Redesigning a minibinder against a bacterial DUF4276 family protein

Our starting design was a helical minibinder of 65 residues, which sat with its second and third helices against the target, a bacterial DUF4276 family protein. Every structure here was predicted and every binding outcome inferred from those predictions, with nothing measured.

The target sequence was: MSYKQLFIFVEGNNDERFFERVVKPKLEEKYNEVKLWKYAQVKDTKIDSFIKSIKAMKAEYIFVADINNTQCVTAKKQEIQSKFKEIDKNKIIVVVKEIESWYLAGLDSASCKQLKIRCVENTNSITKEQFRALIPKKFDSEIDFMLEILKLFSIEIAKQKNMSFRYFFEKYDCKV

The starting binder was: NITKEEVIKLLRKFVNMSESTISIILKEAQGDDFDDAFLDVEIFSGGKISKEEFKSYVEIWEALQ

The predicted pose of the binder on its target:
Amino acid sequence: MSYKQLFIFVEGNNDERFFERVVKPKLEEKYNEVKLWKYAQVKDTKIDSFIKSIKAMKAEYIFVADINNTQCVTAKKQEIQSKFKEIDKNKIIVVVKEIESWYLAGLDSASCKQLKIRCVENTNSITKEQFRALIPKKFDSEIDFMLEILKLFSIEIAKQKNMSFRYFFEKYDCKV
Amino acid sequence: NITKEEVIKLLRKFVNMSESTISIILKEAQGDDFDDAFLDVEIFSGGKISKEEFKSYVEIWEALQ
């Protein structure tokens, strides 16, 4: 059996935390090694150079980016391709709208009740500002709230509530 | 005869996007980019357009001049 490495490029700490808890364990069923790599404070040329090295190693990668204010997933992928010479379009995963929407997507009605938050039926349009507005005052920090969400997180619920999350899991063989 | 622009306007009734953005998506829907293009349509229509319906729009759009 060949040794299979996967690198997941994530922008910041919230993305890393989500992927570490929710995504990495599932992909470790298919890959011998899954490594997360934060890119927010890294020069574009260094990111590009690392992608080139990964490809030379015959390893796999996924590049994760939030859609933010870009008009569509297609346009966001084009924007990313213009920044990185070595990037393959089919390795880009766009989060709609921001990683916080994927956090919320995993909460069913019982979980929302336990956390004392309003339960949204669909998170495709949820911004990080709307996420922060939901945080109950009993939580000392956004990070503490996110950690509690991850304890209650359901992948199957998240596939129903966020279409970019569903697309990601279907693409990487985490079928419904 | 329906025009490419008329297909874009029909899609815009269901998809919360500009006509220029829909044009980009239709152009990219050919070949290996279809699933990515459908993701955009699914998200921005709130699931009102099925994969098979979108495929039909793409096929019609591609066949027009």

From binder helix 3, Leu39 and Ile43 covered a greasy patch formed by the target's Val73, Val96, Met163 and Tyr167. Between them, Asp40 hydrogen bonded to the target backbone at Val73 and Thr74, and to the Thr74 side chain. The binder's Thr21, Ile25 and Phe44 gathered around target Cys72. Binder acids also paired with target bases: Glu28 and Asp33 with Lys89, Asp36 with Lys77, and Glu42 with Arg166. Each new design was made from the best so far, the current lead.

The first design concerned Thr21Asn, and predicted binding held. In helix 2, threonine had rested against the target's Gln71 and Cys72. Asparagine kept the Cys72 contact and hydrogen bonded to Gln71, while binder Met17 settled against Cys72. Trading packing for a hydrogen bond apparently came out even, and the starting design remained the lead.

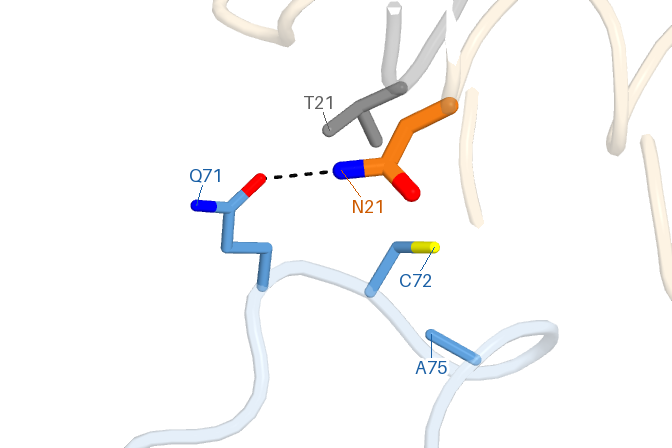
Thr21Asn is shown with target Gln71, Cys72 and Ala75, with the old side chain in gray, the new one in orange and target residues in blue. Here and below, any dashes link polar atoms that lie close in one sampled model; only those that persist from model to model count as bonds in the text.

Grafting Ile24Tyr, Asp35Ile, Leu39Tyr and Phe44Arg onto the current lead greatly loosened its predicted grip. Ile24 and Asp35 had only grazed the target, whereas Leu39 had lain on the greasy patch and Phe44 on target Cys72. The variant could not be placed reliably, so its contacts were unknown. Extra bulk at 39 or a charge at 44 may have been to blame, but the mutations could not be separated.

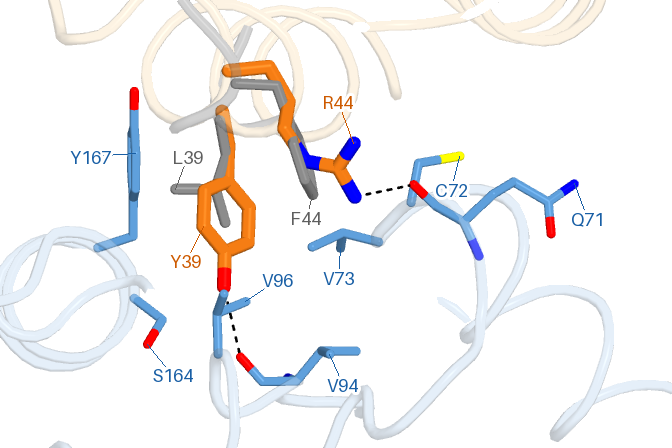
Leu39Tyr and Phe44Arg are shown with target Gln71, Cys72, Val73, Val94, Val96, Ser164 and Tyr167.

The computed verdict on Ile24Thr with Leu39Glu was a loss of binding. Position 24 stayed marginal. Glu39 formed a salt bridge with target Lys77 but gave up leucine's contact with Met163. Although binder Ile43 gained target Ser164, Asp36 lost its hydrogen bond to target Tyr167, and Glu42 let go of Met163 and Arg166. One new charge pair seemed poor compensation for unsettling so much of helix 3.

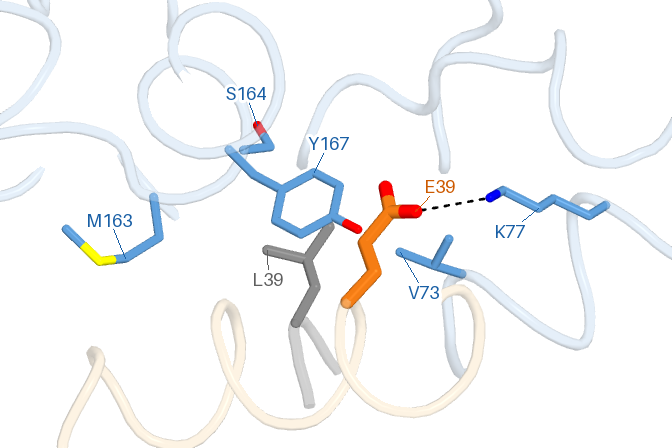
Leu39Glu is shown with target Val73, Lys77, Met163, Ser164 and Tyr167.

Once the binder acquired Asp35Glu, Asp36Asn, Leu39Phe and Asp40Phe, the complex was predicted to be far less stable. No trustworthy binding arrangement emerged. Asparagine lacks the charge that Asp36 had offered target Lys77, and a phenylalanine ring cannot replace the hydrogen bonds of Asp40. Either loss could have mattered, as could crowding from two adjacent rings.

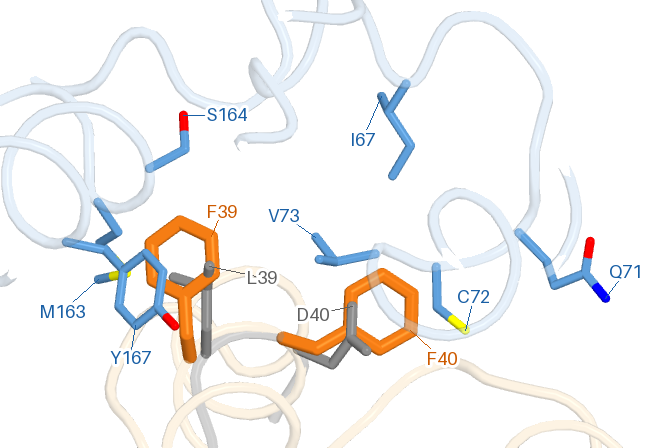
Asp40Phe and Leu39Phe are laid onto the earlier design's pose, with target Ile67, Gln71, Cys72, Val73, Met163, Ser164 and Tyr167.

Next came Thr21Asn with Glu42Lys, and predicted binding worsened. Asn21 and Met17 again touched target Cys72, this time without the hydrogen bond to Gln71. Lys42 still leaned on target Met163, but put a positive charge beside Arg166, where there had been a salt bridge. Since Thr21Asn alone had been neutral, the charge reversal was the likely cause.

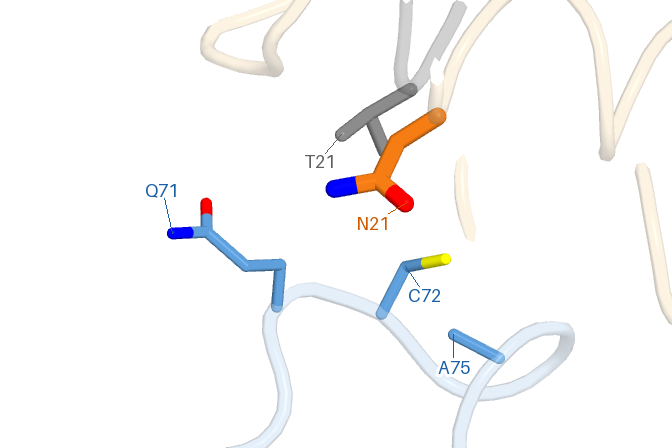
Thr21Asn is shown with target Gln71, Cys72 and Ala75.

Adding Asp36Glu and Ile43Ala to the current lead weakened its modelled hold severely. Asp36 had engaged the target's Lys77 and Tyr167, and Ile43 had covered Val96 and Met163. Glutamate keeps the charge but carries it farther out, while alanine removes most of a hydrophobic side chain. With no dependable model of the complex, either remained a plausible cause.

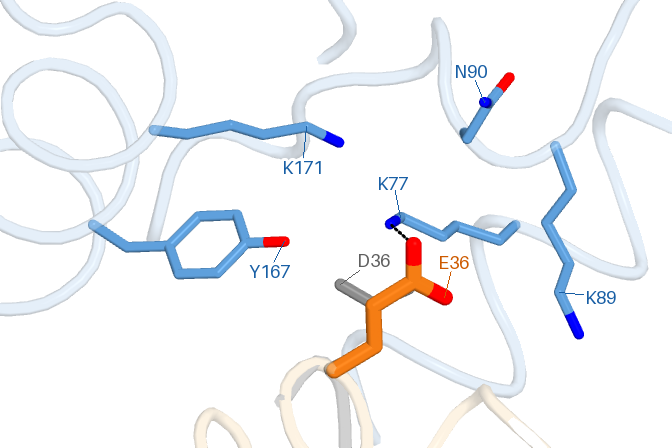
Asp36Glu is shown with target Lys77, Lys89, Asn90, Tyr167 and Lys171.

For Leu39His alone, the prediction was essentially no change in binding. Histidine kept leucine's contacts with the target's Val73 and Tyr167, and exchanged Met163 for Ser164. A fairly compact, probably uncharged ring seemed acceptable in this setting, but the lead stayed as it was.

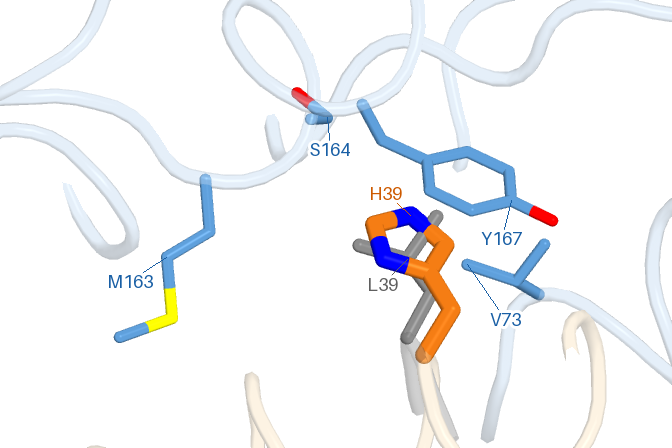
Leu39His is shown with target Val73, Met163, Ser164 and Tyr167.

With Met17Leu, Ser23Ala, Ile24Leu and Leu39His in the binder, the complex was expected to be more stable, and this design became the current lead. Where Ile24 had only brushed the surface, Leu24 nestled against the target's Thr74, Ala75 and Gln78. Leu17, in a loop, stayed peripheral, Ala23 made no lasting contact, His39 sat as it had when tried alone, and Thr21 slipped off target Gln71. The new packing from helix 2 was the most visible explanation, though alanine also favors helices, and no design isolated either effect.

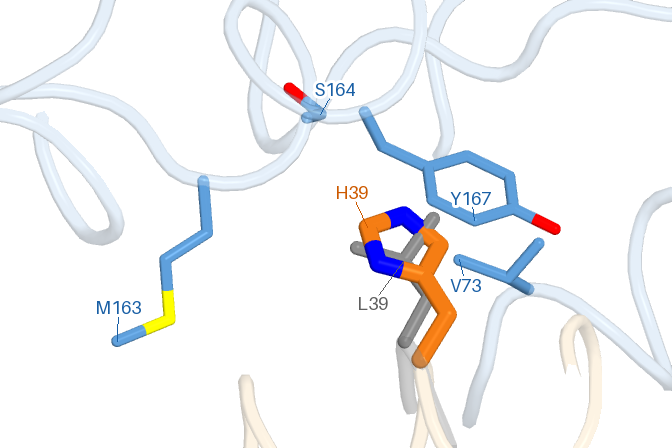
Leu39His is shown among target Val73, Met163, Ser164 and Tyr167.

The following design carried Ile25Thr and Glu42Val, and computed binding fell sharply. Ile25 had pressed on target Cys72, while Glu42 had lain against Met163 and paired with Arg166. The new placement was too uncertain to read. Threonine is smaller and more polar than isoleucine, and valine cannot form a salt bridge, so both helices may have lost a foothold.

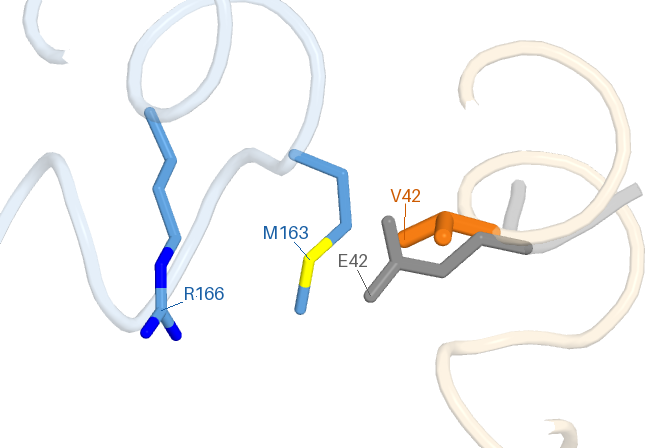
Glu42Val is shown with target Met163 and Arg166.

Putting Asp33Val into the current lead loosened its predicted grip. Asp33, in helix 3, had formed a salt bridge with target Lys89, and valine found no steady partner. As a single mutation, this was good evidence that the aspartate mattered, probably through that charge pair, even with binder Glu28 serving the same lysine.

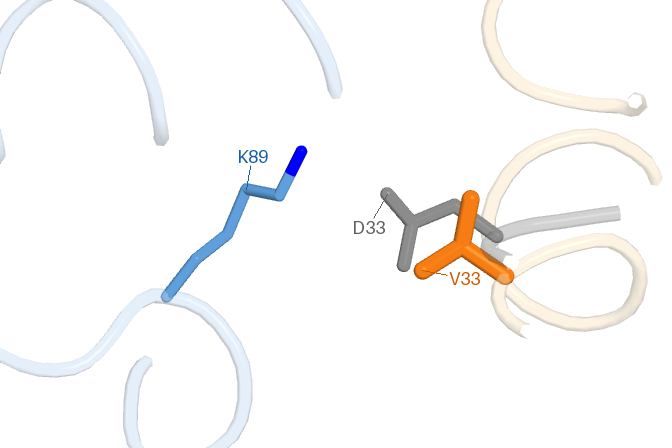
Asp33Val is shown with target Lys89.

The computed result for His39Leu was a gain in binding, and the restored leucine was carried forward in a new lead. It kept histidine's contacts with the target's Val73, Ser164 and Tyr167 and reached Met163 as well. Fuller coverage of the greasy patch probably helped. The two residues had tied in the starting design, where leucine lacked the Ser164 contact, so the advantage seemed to depend on the surrounding sequence.

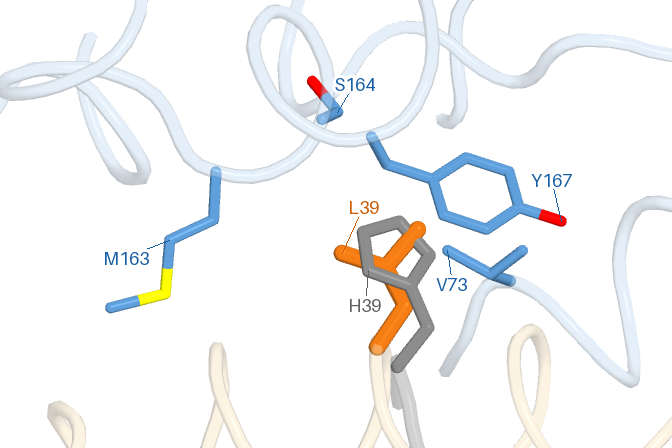
His39Leu is shown with target Val73, Met163, Ser164 and Tyr167.

When the binder took on Thr21Asn and Leu39His, the modelled complex became less stable. Asn21 hydrogen bonded to target Gln71 and Leu17 moved against Cys72, but His39 once more lost target Met163. Having just seen the reverse mutation help by itself, we could reasonably suspect the histidine.

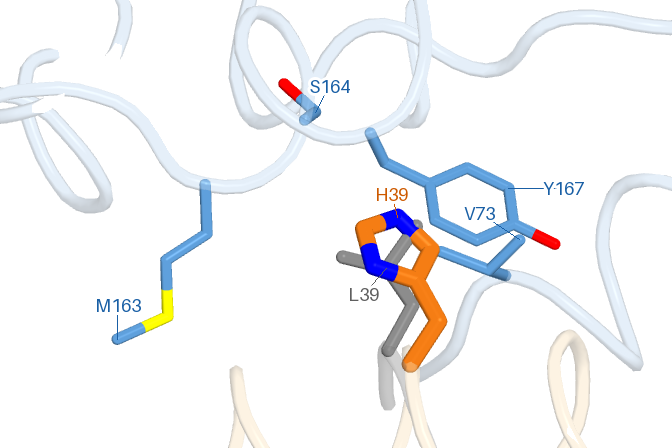
Leu39His is shown beside target Val73, Met163, Ser164 and Tyr167.

Then it was the turn of Ala37Val with Glu42Tyr, and predicted binding worsened greatly. Val37 made firmer contact with target Thr74, and Tyr42 stayed on Met163 but forfeited the salt bridge to Arg166. In helix 2, Leu24, Ile25 and Glu28 lost their respective holds on the target's Thr74, Cys72 and Lys89. The larger residue at 37 may have wedged that helix away, though its effect could not be separated from the missing charge.

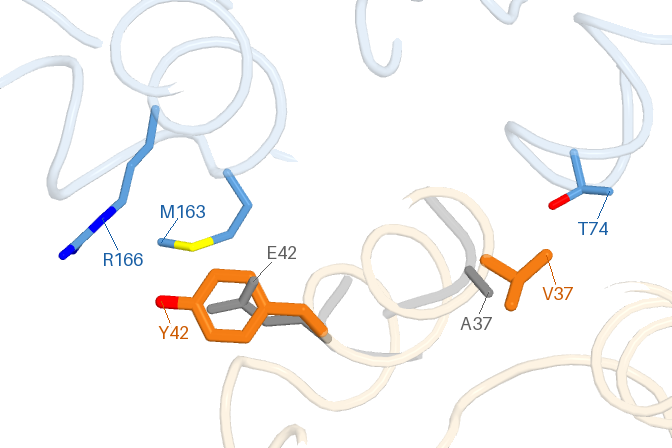
Glu42Tyr and Ala37Val are shown with target Thr74, Met163 and Arg166.

Introducing Asp35Glu left the current lead's predicted grip about the same, and the mutation was not kept. Either acid only skimmed target Tyr167 from the edge of helix 3, so the added length apparently had little to offer or disturb.

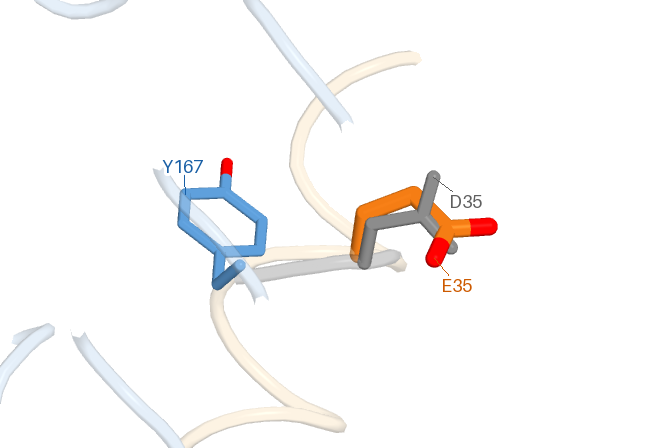
Asp35Glu is shown with target Tyr167.

The prediction for Ile2Met with Ser56Arg was a gain in binding, and both passed into a new lead. Neither position 2, in a loop, nor position 56, in helix 4, touched the target consistently before or after. The contacts did not explain this improvement.

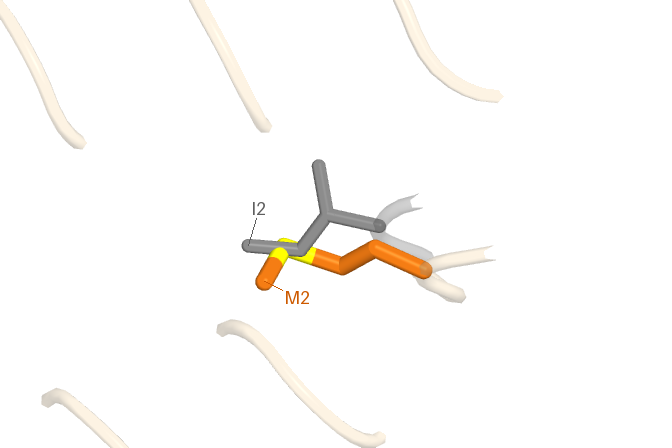
Ile2Met is shown, with no target residue near enough to draw.

With Glu5Asp in the binder, the complex was expected to be about as stable as before, and the lead was unchanged. This helix 1 position had no regular contact with the target in either form, and the mutation preserved its charge.

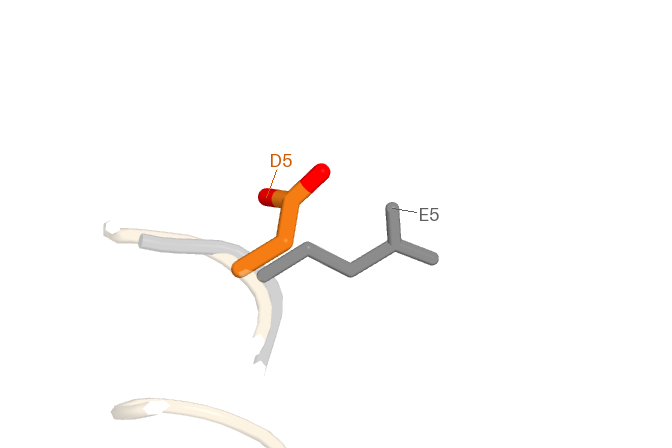
Glu5Asp is shown, with no target residue close enough to appear.

The best design overall therefore carried Ile2Met, Met17Leu, Ser23Ala, Ile24Leu and Ser56Arg. It was predicted to bind far better than the start, with a confidently modelled interface.

Its sequence was: NMTKEEVIKLLRKFVNLSESTIALILKEAQGDDFDDAFLDVEIFSGGKISKEEFKRYVEIWEALQ

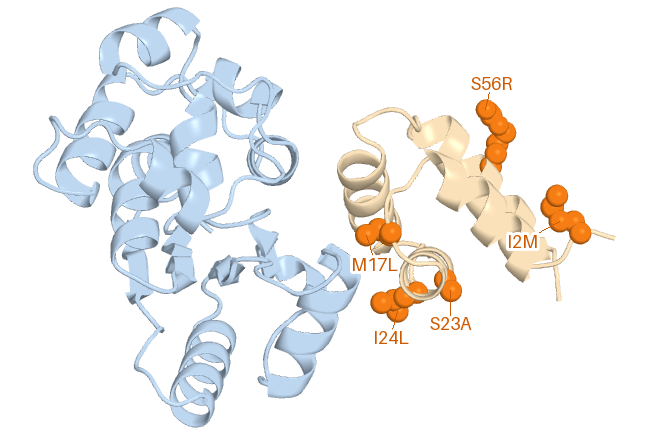
The whole final complex is shown with the target in pale blue, the binder in pale orange and the side chains that differ from the start as orange spheres.

So what did this target want from a binder? The predictions favored a hydrophobic center, with Leu39 and Ile43 over the target's Val73, Val96, Met163 and Tyr167, Ile25 and Phe44 against Cys72, and Leu24 against Thr74 and Ala75. They also favored keeping the acids: Asp40 for its hydrogen bonds to the target backbone, Glu28 and Asp33 for target Lys89, Asp36 for Lys77, and Glu42 for Arg166. Single mutations supported Asp33 and Leu39, while the rest relied on contacts or combined mutations. Binder positions 5, 21 and 35 tolerated similar polar residues. What the predictions argued against was removing or reversing the paired charges and, less certainly, shrinking or charging the hydrophobic side chains or adding bulk at positions 37, 39 and 40.